# Tuning a nanobody against a MipA/OmpV family protein

Target, a MipA/OmpV family protein from Gammaproteobacteria: MTSGDKSRTIKHTLSTLAAAVVLSLGSQQVSAGEWRVGANIAGGKNPFLGEDNDAALIPMIAYKGERFYANLGNPGISYFNGSSNFAGLGYSIVQTDDYNVDLVGRVRAMGLYPEDNDELEGLDDRDPGFDLGVTARWQTGFGELNAQLLADVSDTSDGQEVILSYAYPLKHGQWTLRPELGVSWQSSDLADYYFGVDTDEATARRAVYEVGSTVTPYAGIEFEYAFDQKIDLIGGVGVGRFGDEISDSPIVDEANLAGGYLGLSYKF

Starting nanobody binder, numbered sequentially along its chain: QLQLVESGGGLVQAGGSLRLSCTASGSPVIMGWFRQGPGKEREFVAVILVAIGFTYYVDSVKGRFTISRDNAKNTLYLQMNSLKSEDTAVYYCAAVTLADPGYFYWGKGTRVTVSS

Folding the sequences together gives this model.
Amino acid sequence: MTSGDKSRTIKHTLSTLAAAVVLSLGSQQVSAGEWRVGANIAGGKNPFLGEDNDAALIPMIAYKGERFYANLGNPGISYFNGSSNFAGLGYSIVQTDDYNVDLVGRVRAMGLYPEDNDELEGLDDRDPGFDLGVTARWQTGFGELNAQLLADVSDTSDGQEVILSYAYPLKHGQWTLRPELGVSWQSSDLADYYFGVDTDEATARRAVYEVGSTVTPYAGIEFEYAFDQKIDLIGGVGVGRFGDEISDSPIVDEANLAGGYLGLSYKF
Amino acid sequence: QLQLVESGGGLVQAGGSLRLSCTASGSPVIMGWFRQGPGKEREFVAVILVAIGFTYYVDSVKGRFTISRDNAKNTLYLQMNSLKSEDTAVYYCAAVTLADPGYFYWGKGTRVTVSS
């Protein structure tokens, strides 16, 4: 199986997962929950050598019921903490006024396909993965605390991620603002899969490199403006910085993460 | 810094039409129209997502107003038909950019007066 065949197989698998997310949304009683559809323009710095900065128009669909929720293309600042999740499912197993604990499954939509990149000649693809995990969210008098524990279950990286964050939601008139600070810890298996260089990928200009576990601090702000009861402006900006374990990689030339998104969201 | 210049306001009889224009100096992602009538708070009228041309209108103007954009001229339009006295207001163009995504840029406004 060639590199192109593996990429085609992964795209077919991702299409199947996207269909499963859509079918899961359709299996809920829509009158009991909230549906959103939308689109945004998103952009950010690309960390990989020879890659242009990212920009894309991203359609969004999301469902939130009493306990179950699902999304595809939902924007957020998680991209800026050194990890990304593009599509996912969640089920709340504990819901109280003060805290929630959810089981989650998420597509890790990080990837690198070097075939059109002369700077990365000879490097193998880095594929998206799928994580399962647990999230906990606490509402306190001084803001919202969040913890996420994620593990790859797709045989992609076999890695883990822990995210700890603090947010302070603010409402003023039709604006909702959500500043956030956080840190992401990635296991060596996770970081090495995306940012390492194997022996058969090394060249005269690109040495073998093993990536240890790493911490990525980040900060951002998300916001919404309610035009009326059905349509919102949505957006966010964020920054982060990869740890030296990633920034020292021969295939990384931008360790500072920065980006944002801006769009509209329509609620049924 | 993005600048917005509205034009096209004026006096019109009820049932008539006007077209407002708003020329932008930068590259907005989202543009829209708000209005402020006499003694009233500023209210939302219509919005467009520039990249795909998605539009949304407040219920009171649906079917009568059309928001559109000429990308070559970087100009937003509001075609207002079947005007009512309730449409009398100062109309403001608004825009949001990726450079300042949590900030609305505003024009100075253009006055529309609908006489009965």
């Amino acid at each position: 199986m060639t590199s192109g065949d593996k990429s085609r197989t992964i795209k077919h698998t991702l299409s199947t997962l996207a269909a499963a997310v859509v079918l899961s949304l359709g299996s809920q009683q829509v009158s009991a929950g909230e549906w959103r559809v939308g689109a945004n323009i998103a952009g950010g710095k690309n960390p990989f050598l020879g890659e242009d900065n990212d920009a894309a128009l991203i359609p969004m669909i999301a469902y939130k019921g009493e306990r179950f929720y699902a999304n595809l293309g939902n924007p957020g600042i998680s991209y800026f903490n050194g990890s990304s999740n593009f599509a996912g499912l969640g089920y709340s197993i504990v819901q109280t006024d003060d805290y929630n604990v959810d089981l989650v499954g998420r597509v890790r939509a990080m990837g690198l396909y070097p075939e059109d990149n002369d700077e990365l000649e000879g490097l193998d693809d880095r594929d998206p993965g799928f994580d399962l995990g647990v999230t906990a969210r606490w509402q306190t008098g001084f803001g919202e605390l969040n913890a996420q524990l994620l593990a790859d279950v797709s045989d992609t990286s076999d890695g883990q991620e822990v995210i700890l964050s603090y947010a302070y939601p603010l409402k003023h008139g039709q604006w909702t603002l959500r500043p956030e600070l956080g840190v992401s810890w990635q296991s060596s298996d996770l970081a090495d899969y995306y940012f390492g260089v194997d022996t058969d990928e090394a060249t005269a200009r690109r040495a073998v490199y093993e990536v240890g576990s790493t911490v990525t601090p980040y900060a951002g702000i998300e916001f919404e403006y309610a035009f009326d009861q059905k349509i919102d402006l949505i957006g966010g900006v964020g920054v982060g910085r990869f740890g030296d374990e990633i920034s020292d990689s021969p295939i990384v030339d931008e360790a500072n993460l920065a980006g944002g998104y801006l769009g509209l969201s329509y609620k049924f | 810094q993005l600048q917005l210049v509205e034009s096209g306001g004026g006096l019109v009889q009820a049932g008539g039409s006007l077209r407002l224009s708003c020329t932008a100096s930068g590259s907005p992602v989202i543009m829209g129209w708000f209005r402020q009538g006499p003694g009233k708070e500023r209210e939302f009228v219509a919005v467009i997502l520039v990249a795909i041309g998605f539009t949304y209108y407040v219920d009171s103007v649906k079917g009568r107003f059309t928001i559109s954009r000429d990308n070559a001229k970087n100009t937003l339009y509001l075609q207002m038909n079947s005007l009512k006295s309730e449409d009398t207001a100062v109309y403001y163009c608004a825009a949001v950019t990726l450079a300042d995504p949590g900030y609305f840029y505003w024009g100075k406004g253009t006055r529309v007066t609908v006489s009965s």

All structures and binding effects here are computed predictions, not experimental measurements.

## The aromatic patch and neighboring strands

What happens on changing binder isoleucine 52 to valine and phenylalanine 104 to glutamate? Ile52 rests on target Leu57, and Phe104 on target Trp175, Tyr225, Phe227 and Leu233. The mutant ranks far below the starting design, which remains the current lead. No reliable binding pose emerges, possibly because a charge suits this oily patch poorly, though the mutations' effects cannot be separated.

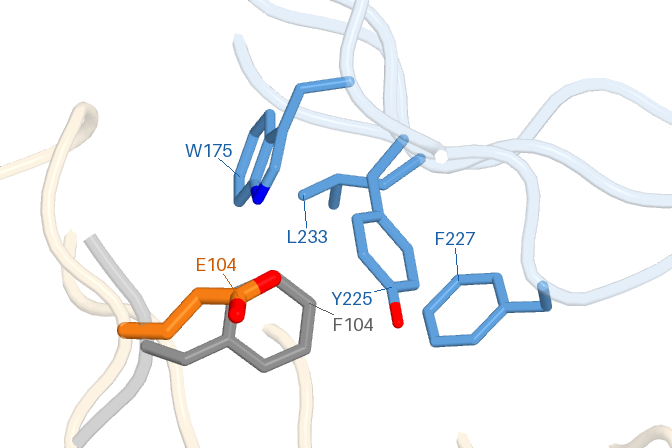
Phenylalanine 104 to glutamate, overlaid on the earlier pose, with the old side chain gray, the new orange, and target Trp175, Tyr225, Phe227 and Leu233 blue. Each close-up shows one of several predicted models, with close polar atoms joined by dashes; some don't hold up in repeat predictions, and the text doesn't count them.

What about binder alanine 51 to proline and threonine 97 to proline? Ala51 grazes target Ile41 and Leu57, while Thr97 brushes target Leu262. Predicted binding is much weaker. The binder's placement becomes uncertain, perhaps because proline restricts the backbone and removes a hydrogen-bond donor.

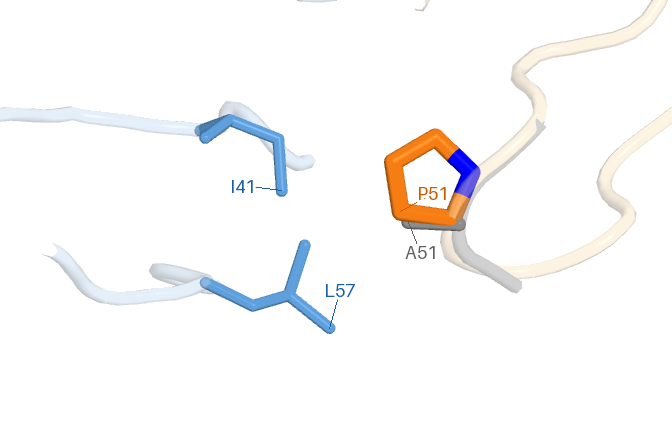
Alanine 51 to proline, overlaid on the earlier pose beside target Ile41 and Leu57.

How does the binder fare with threonine 97 to isoleucine and phenylalanine 104 to tyrosine? Thr97 just reaches target Leu262, and Phe104 occupies the target's aromatic patch. This mutant greatly underperforms in silico and has no dependable pose. Even an added hydroxyl may be unwelcome in the patch, but Ile97 could also be responsible.

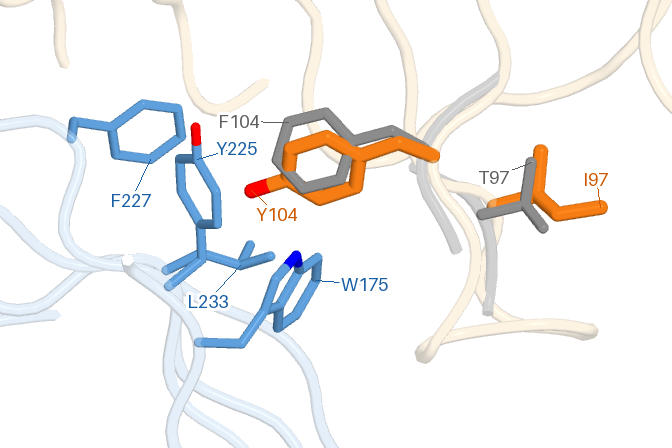
Phenylalanine 104 to tyrosine and threonine 97 to isoleucine, overlaid on the earlier pose near target Trp175, Tyr225, Phe227 and Leu233.

What follows from binder glycine 102 to leucine with phenylalanine 104 to isoleucine? Gly102 skims target Trp175 and Phe223, beside the patch that Phe104 covers. The pair is computed to be strongly unfavorable. The interface is no longer modelled confidently; leucine may crowd the loop, and isoleucine lacks a broad ring.

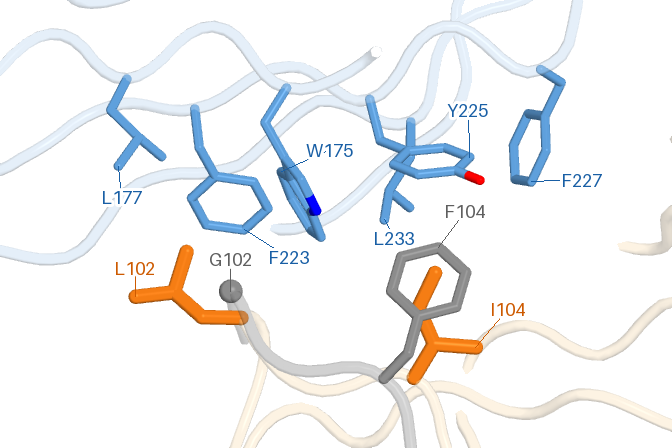
Phenylalanine 104 to isoleucine and glycine 102 to leucine, near target Trp175, Phe223, Tyr225 and Phe227.

## Around target Leu262 and the Asp228 loop

What is the effect of binder leucine 49 to asparagine and valine 96 to arginine? Leu49 lies against target Ala39, and Val96 against target Leu262. The mutations are expected to reduce affinity sharply. No trustworthy pose results, plausibly because burying polar or charged groups against nonpolar strands is costly.

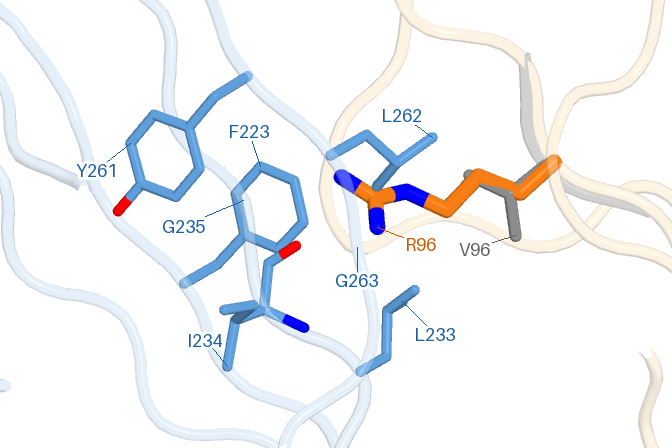
Valine 96 to arginine, overlaid on the earlier pose near target Phe223, Leu233 and Leu262.

Where does binder valine 29 to isoleucine plus tyrosine 56 to valine rank? Val29 touches target Leu262, while Tyr56 hydrogen-bonds to target Asp228 and nestles against it, Ile231 and Tyr266. The mutant ranks far lower, without a convincing pose. Valine can supply neither the hydrogen bond nor the ring, which may explain the loss.

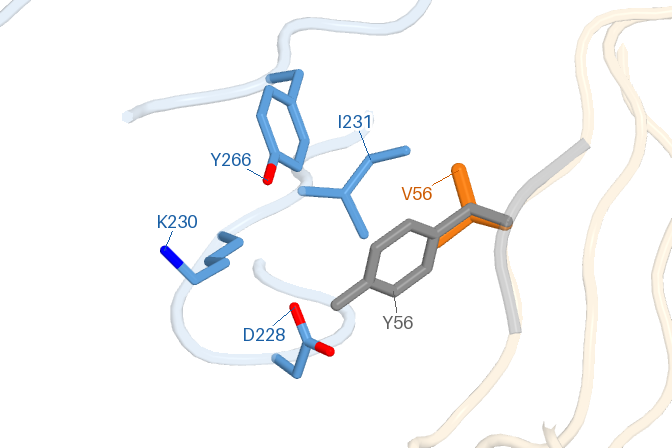
Tyrosine 56 to valine, overlaid on the earlier pose beside target Asp228, Lys230, Ile231 and Tyr266.

## The rim of the interface

What comes of binder proline 28 to alanine and aspartate 100 to serine? Neither original residue touches the target consistently. Predicted binding is stronger, and this mutant becomes the current lead, carrying both mutations forward. The new residues also lack lasting contacts, but binder Pro101 now reaches target Leu262. The loops may settle differently, although the contacts offer no direct explanation.

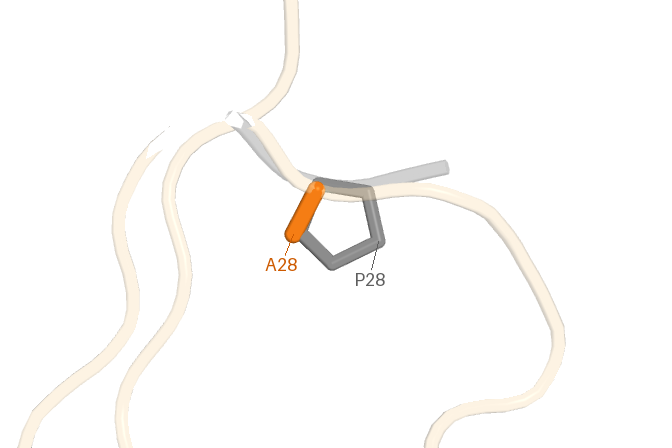
Proline 28 to alanine, with no target residue near enough to draw.

## The binder's loops on the target's sheet

How does this lead respond to glycine 102 to leucine and phenylalanine 104 to leucine? Gly102 lightly touches target Trp175 and Phe223, and Phe104 now sits on target Tyr225, Phe227 and Leu233. The mutant underperforms badly in silico and cannot be placed reliably. Hydrophobicity alone may not suffice at binder position 104, or position 102 may need glycine.

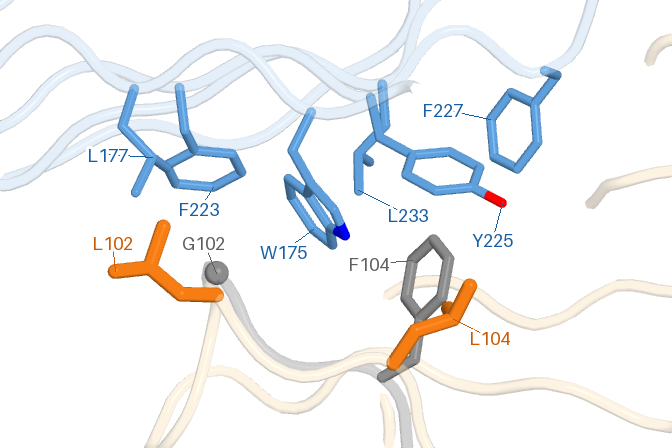
Phenylalanine 104 to leucine and glycine 102 to leucine, near target Trp175, Phe223, Tyr225 and Phe227.

And binder leucine 49 to methionine with tyrosine 56 to threonine? In the current lead, Leu49 contacts target Ala39 and Leu264. Tyr56 hydrogen-bonds to target Asp228 and also touches target Lys230, Ile231 and Tyr266. The change is computed to be highly unfavorable, leaving the pose uncertain. Threonine has a hydroxyl but is probably too short to stand in for tyrosine; methionine may contribute too.

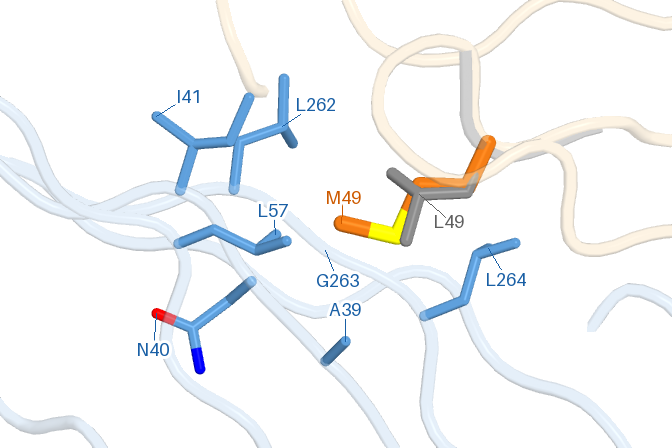
Leucine 49 to methionine, overlaid on the earlier pose near target Ala39, Ile41, Leu57 and Leu264.

What do binder proline 101 to leucine and phenylalanine 104 to isoleucine do together? Pro101 meets target Phe223 and Leu262, while Phe104 covers target Tyr225, Phe227 and Leu233. A large drop in affinity is expected. With no reliable pose to inspect, both a looser loop and the missing aromatic ring are possible causes.

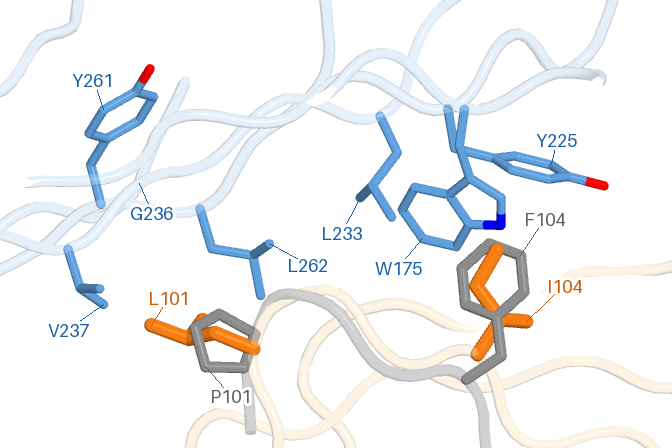
Proline 101 to leucine and phenylalanine 104 to isoleucine, near target Trp175, Tyr225, Leu233, Val237 and Leu262.

How do glycine 102 to leucine and phenylalanine 104 to isoleucine behave now that the binder carries Ala28 and Ser100? Gly102 still grazes target Trp175 and Phe223, and Phe104 still fills the aromatic patch. The mutant ranks far below the current lead. Its pose is again unreliable, suggesting that the rim mutations cannot compensate for this pair.

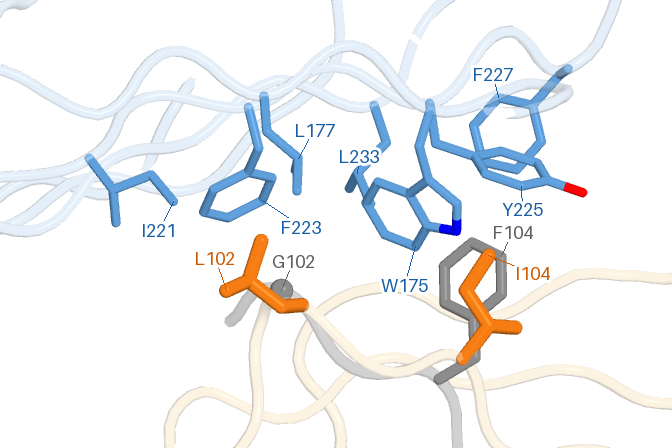
Phenylalanine 104 to isoleucine and glycine 102 to leucine, near target Trp175, Ile221, Phe223, Tyr225 and Phe227.

What results from binder valine 29 to leucine with proline 101 to leucine? Val29 touches target Ile41 and Leu262, and Pro101 touches target Phe223 and Leu262. Predicted binding is essentially unchanged, so the current lead stays. Leu29 keeps the same partners, Leu101 shifts to target Val237, and binder Leu98 gains target Tyr261. These nonpolar trades may balance out. Tolerance of Leu101 here also suggests that replacing Phe104 was the main problem in its earlier pairing.

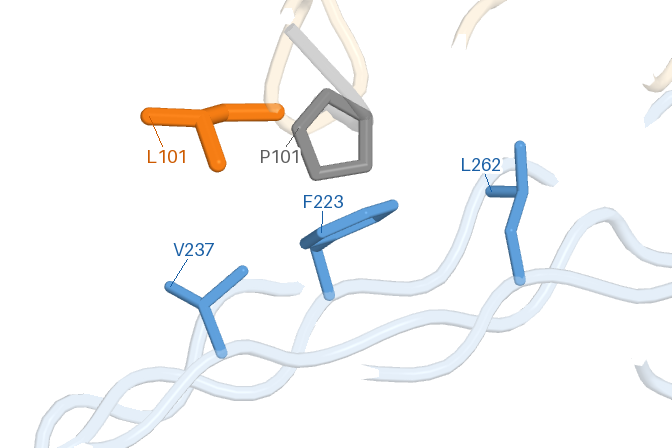
Proline 101 to leucine, beside target Phe223, Val237 and Leu262.

## From target Leu57 across to Phe227 and Asp228

How do binder isoleucine 52 to asparagine and tyrosine 56 to arginine compare with the current lead? Ile52 leans on target Leu57, while Tyr56 hydrogen-bonds to target Asp228 amid target Lys230, Ile231 and Tyr266. Predicted binding is far weaker, and no credible pose appears. Arginine could in principle pair with Asp228, but it may fit poorly or be repelled by Lys230. Asparagine may also be a poor partner for Leu57.

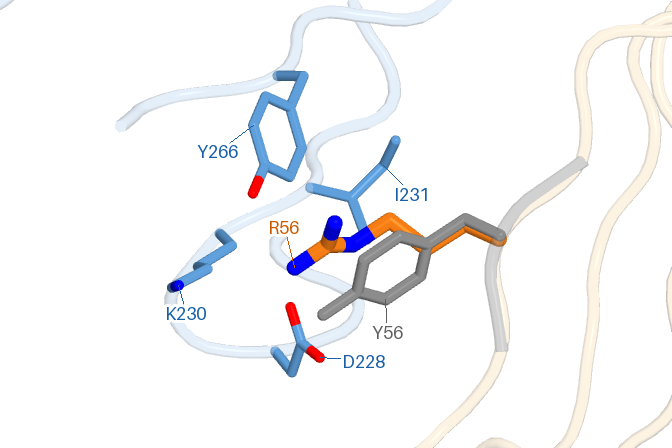
Tyrosine 56 to arginine, overlaid on the earlier pose beside target Asp228, Lys230, Ile231 and Tyr266.

What about binder isoleucine 52 to threonine and valine 96 to tryptophan? Ile52 contacts target Leu57, and Val96 contacts target Leu262. The mutant outperforms the current lead in silico and replaces it, with both mutations kept. Thr52 retains Leu57, while Trp96 spans target Phe227, Leu233 and Leu262. Binder Leu98 gains target Tyr261, although binder Leu49 loses target Leu264 and binder Phe104 loses target Phe227. The large indole ring plausibly fills nonpolar space that valine left open, but its contribution is not isolated from that of Thr52.

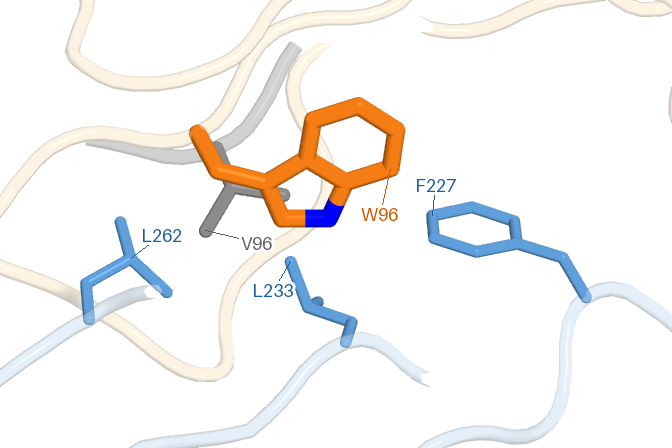
Valine 96 to tryptophan, beside target Phe227, Leu233 and Leu262.

What happens with binder leucine 49 to glycine and tryptophan 96 to valine? Leu49 rests on target Ala39, and Trp96 on target Phe227, Leu233 and Leu262. The mutant ranks much lower, and neither mutation is kept. Gly49 only brushes target Leu264, Val96 holds Leu233 and Leu262 but not Phe227, and binder Tyr56 loses target Lys230. Shrinking both side chains probably leaves the interface loosely filled.

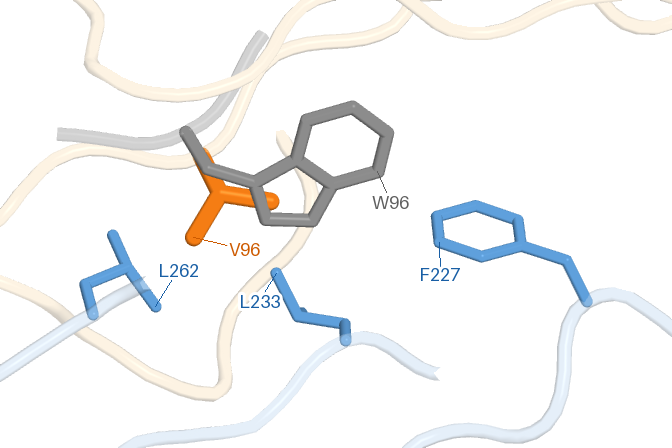
Tryptophan 96 to valine, beside target Phe227, Leu233 and Leu262.

## The whole interface

The best design ranks far higher than the start and has a confidently predicted interface. It carries proline 28 to alanine, isoleucine 52 to threonine, valine 96 to tryptophan and aspartate 100 to serine.

Its sequence: QLQLVESGGGLVQAGGSLRLSCTASGSAVIMGWFRQGPGKEREFVAVILVATGFTYYVDSVKGRFTISRDNAKNTLYLQMNSLKSEDTAVYYCAAWTLASPGYFYWGKGTRVTVSS

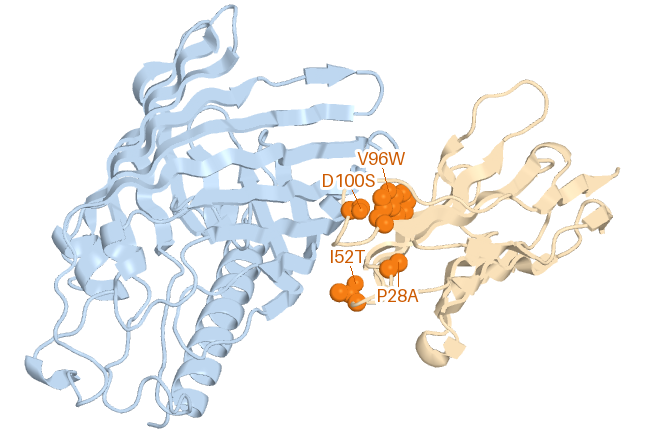
The final complex, with the target pale blue, the binder pale orange and side chains that differ from the start as orange spheres.

The predictions favor broad nonpolar coverage of the target's strands, built around aromatic side chains. Binder Phe104 lies on target Trp175 and Tyr225, and binder Trp96 bridges target Phe227, Leu233 and Leu262. Binder Tyr56 adds ring packing and a hydrogen bond to target Asp228. Around them, binder Phe34, Phe44 and Val47 gather on target Phe227, while binder Val29, Ile30, Leu49, Phe54, Leu98 and Pro101 cover the strands.

There appears to be room for alanine at binder position 28, serine at 100, threonine at 52, and leucine at 29 and 101. The predictions argue against replacing Phe104, Tyr56 or Leu49, putting charge on the nonpolar face, enlarging Gly102, or introducing prolines at 51 and 97. Because every mutant carries a pair of mutations, these single-position preferences remain inferences.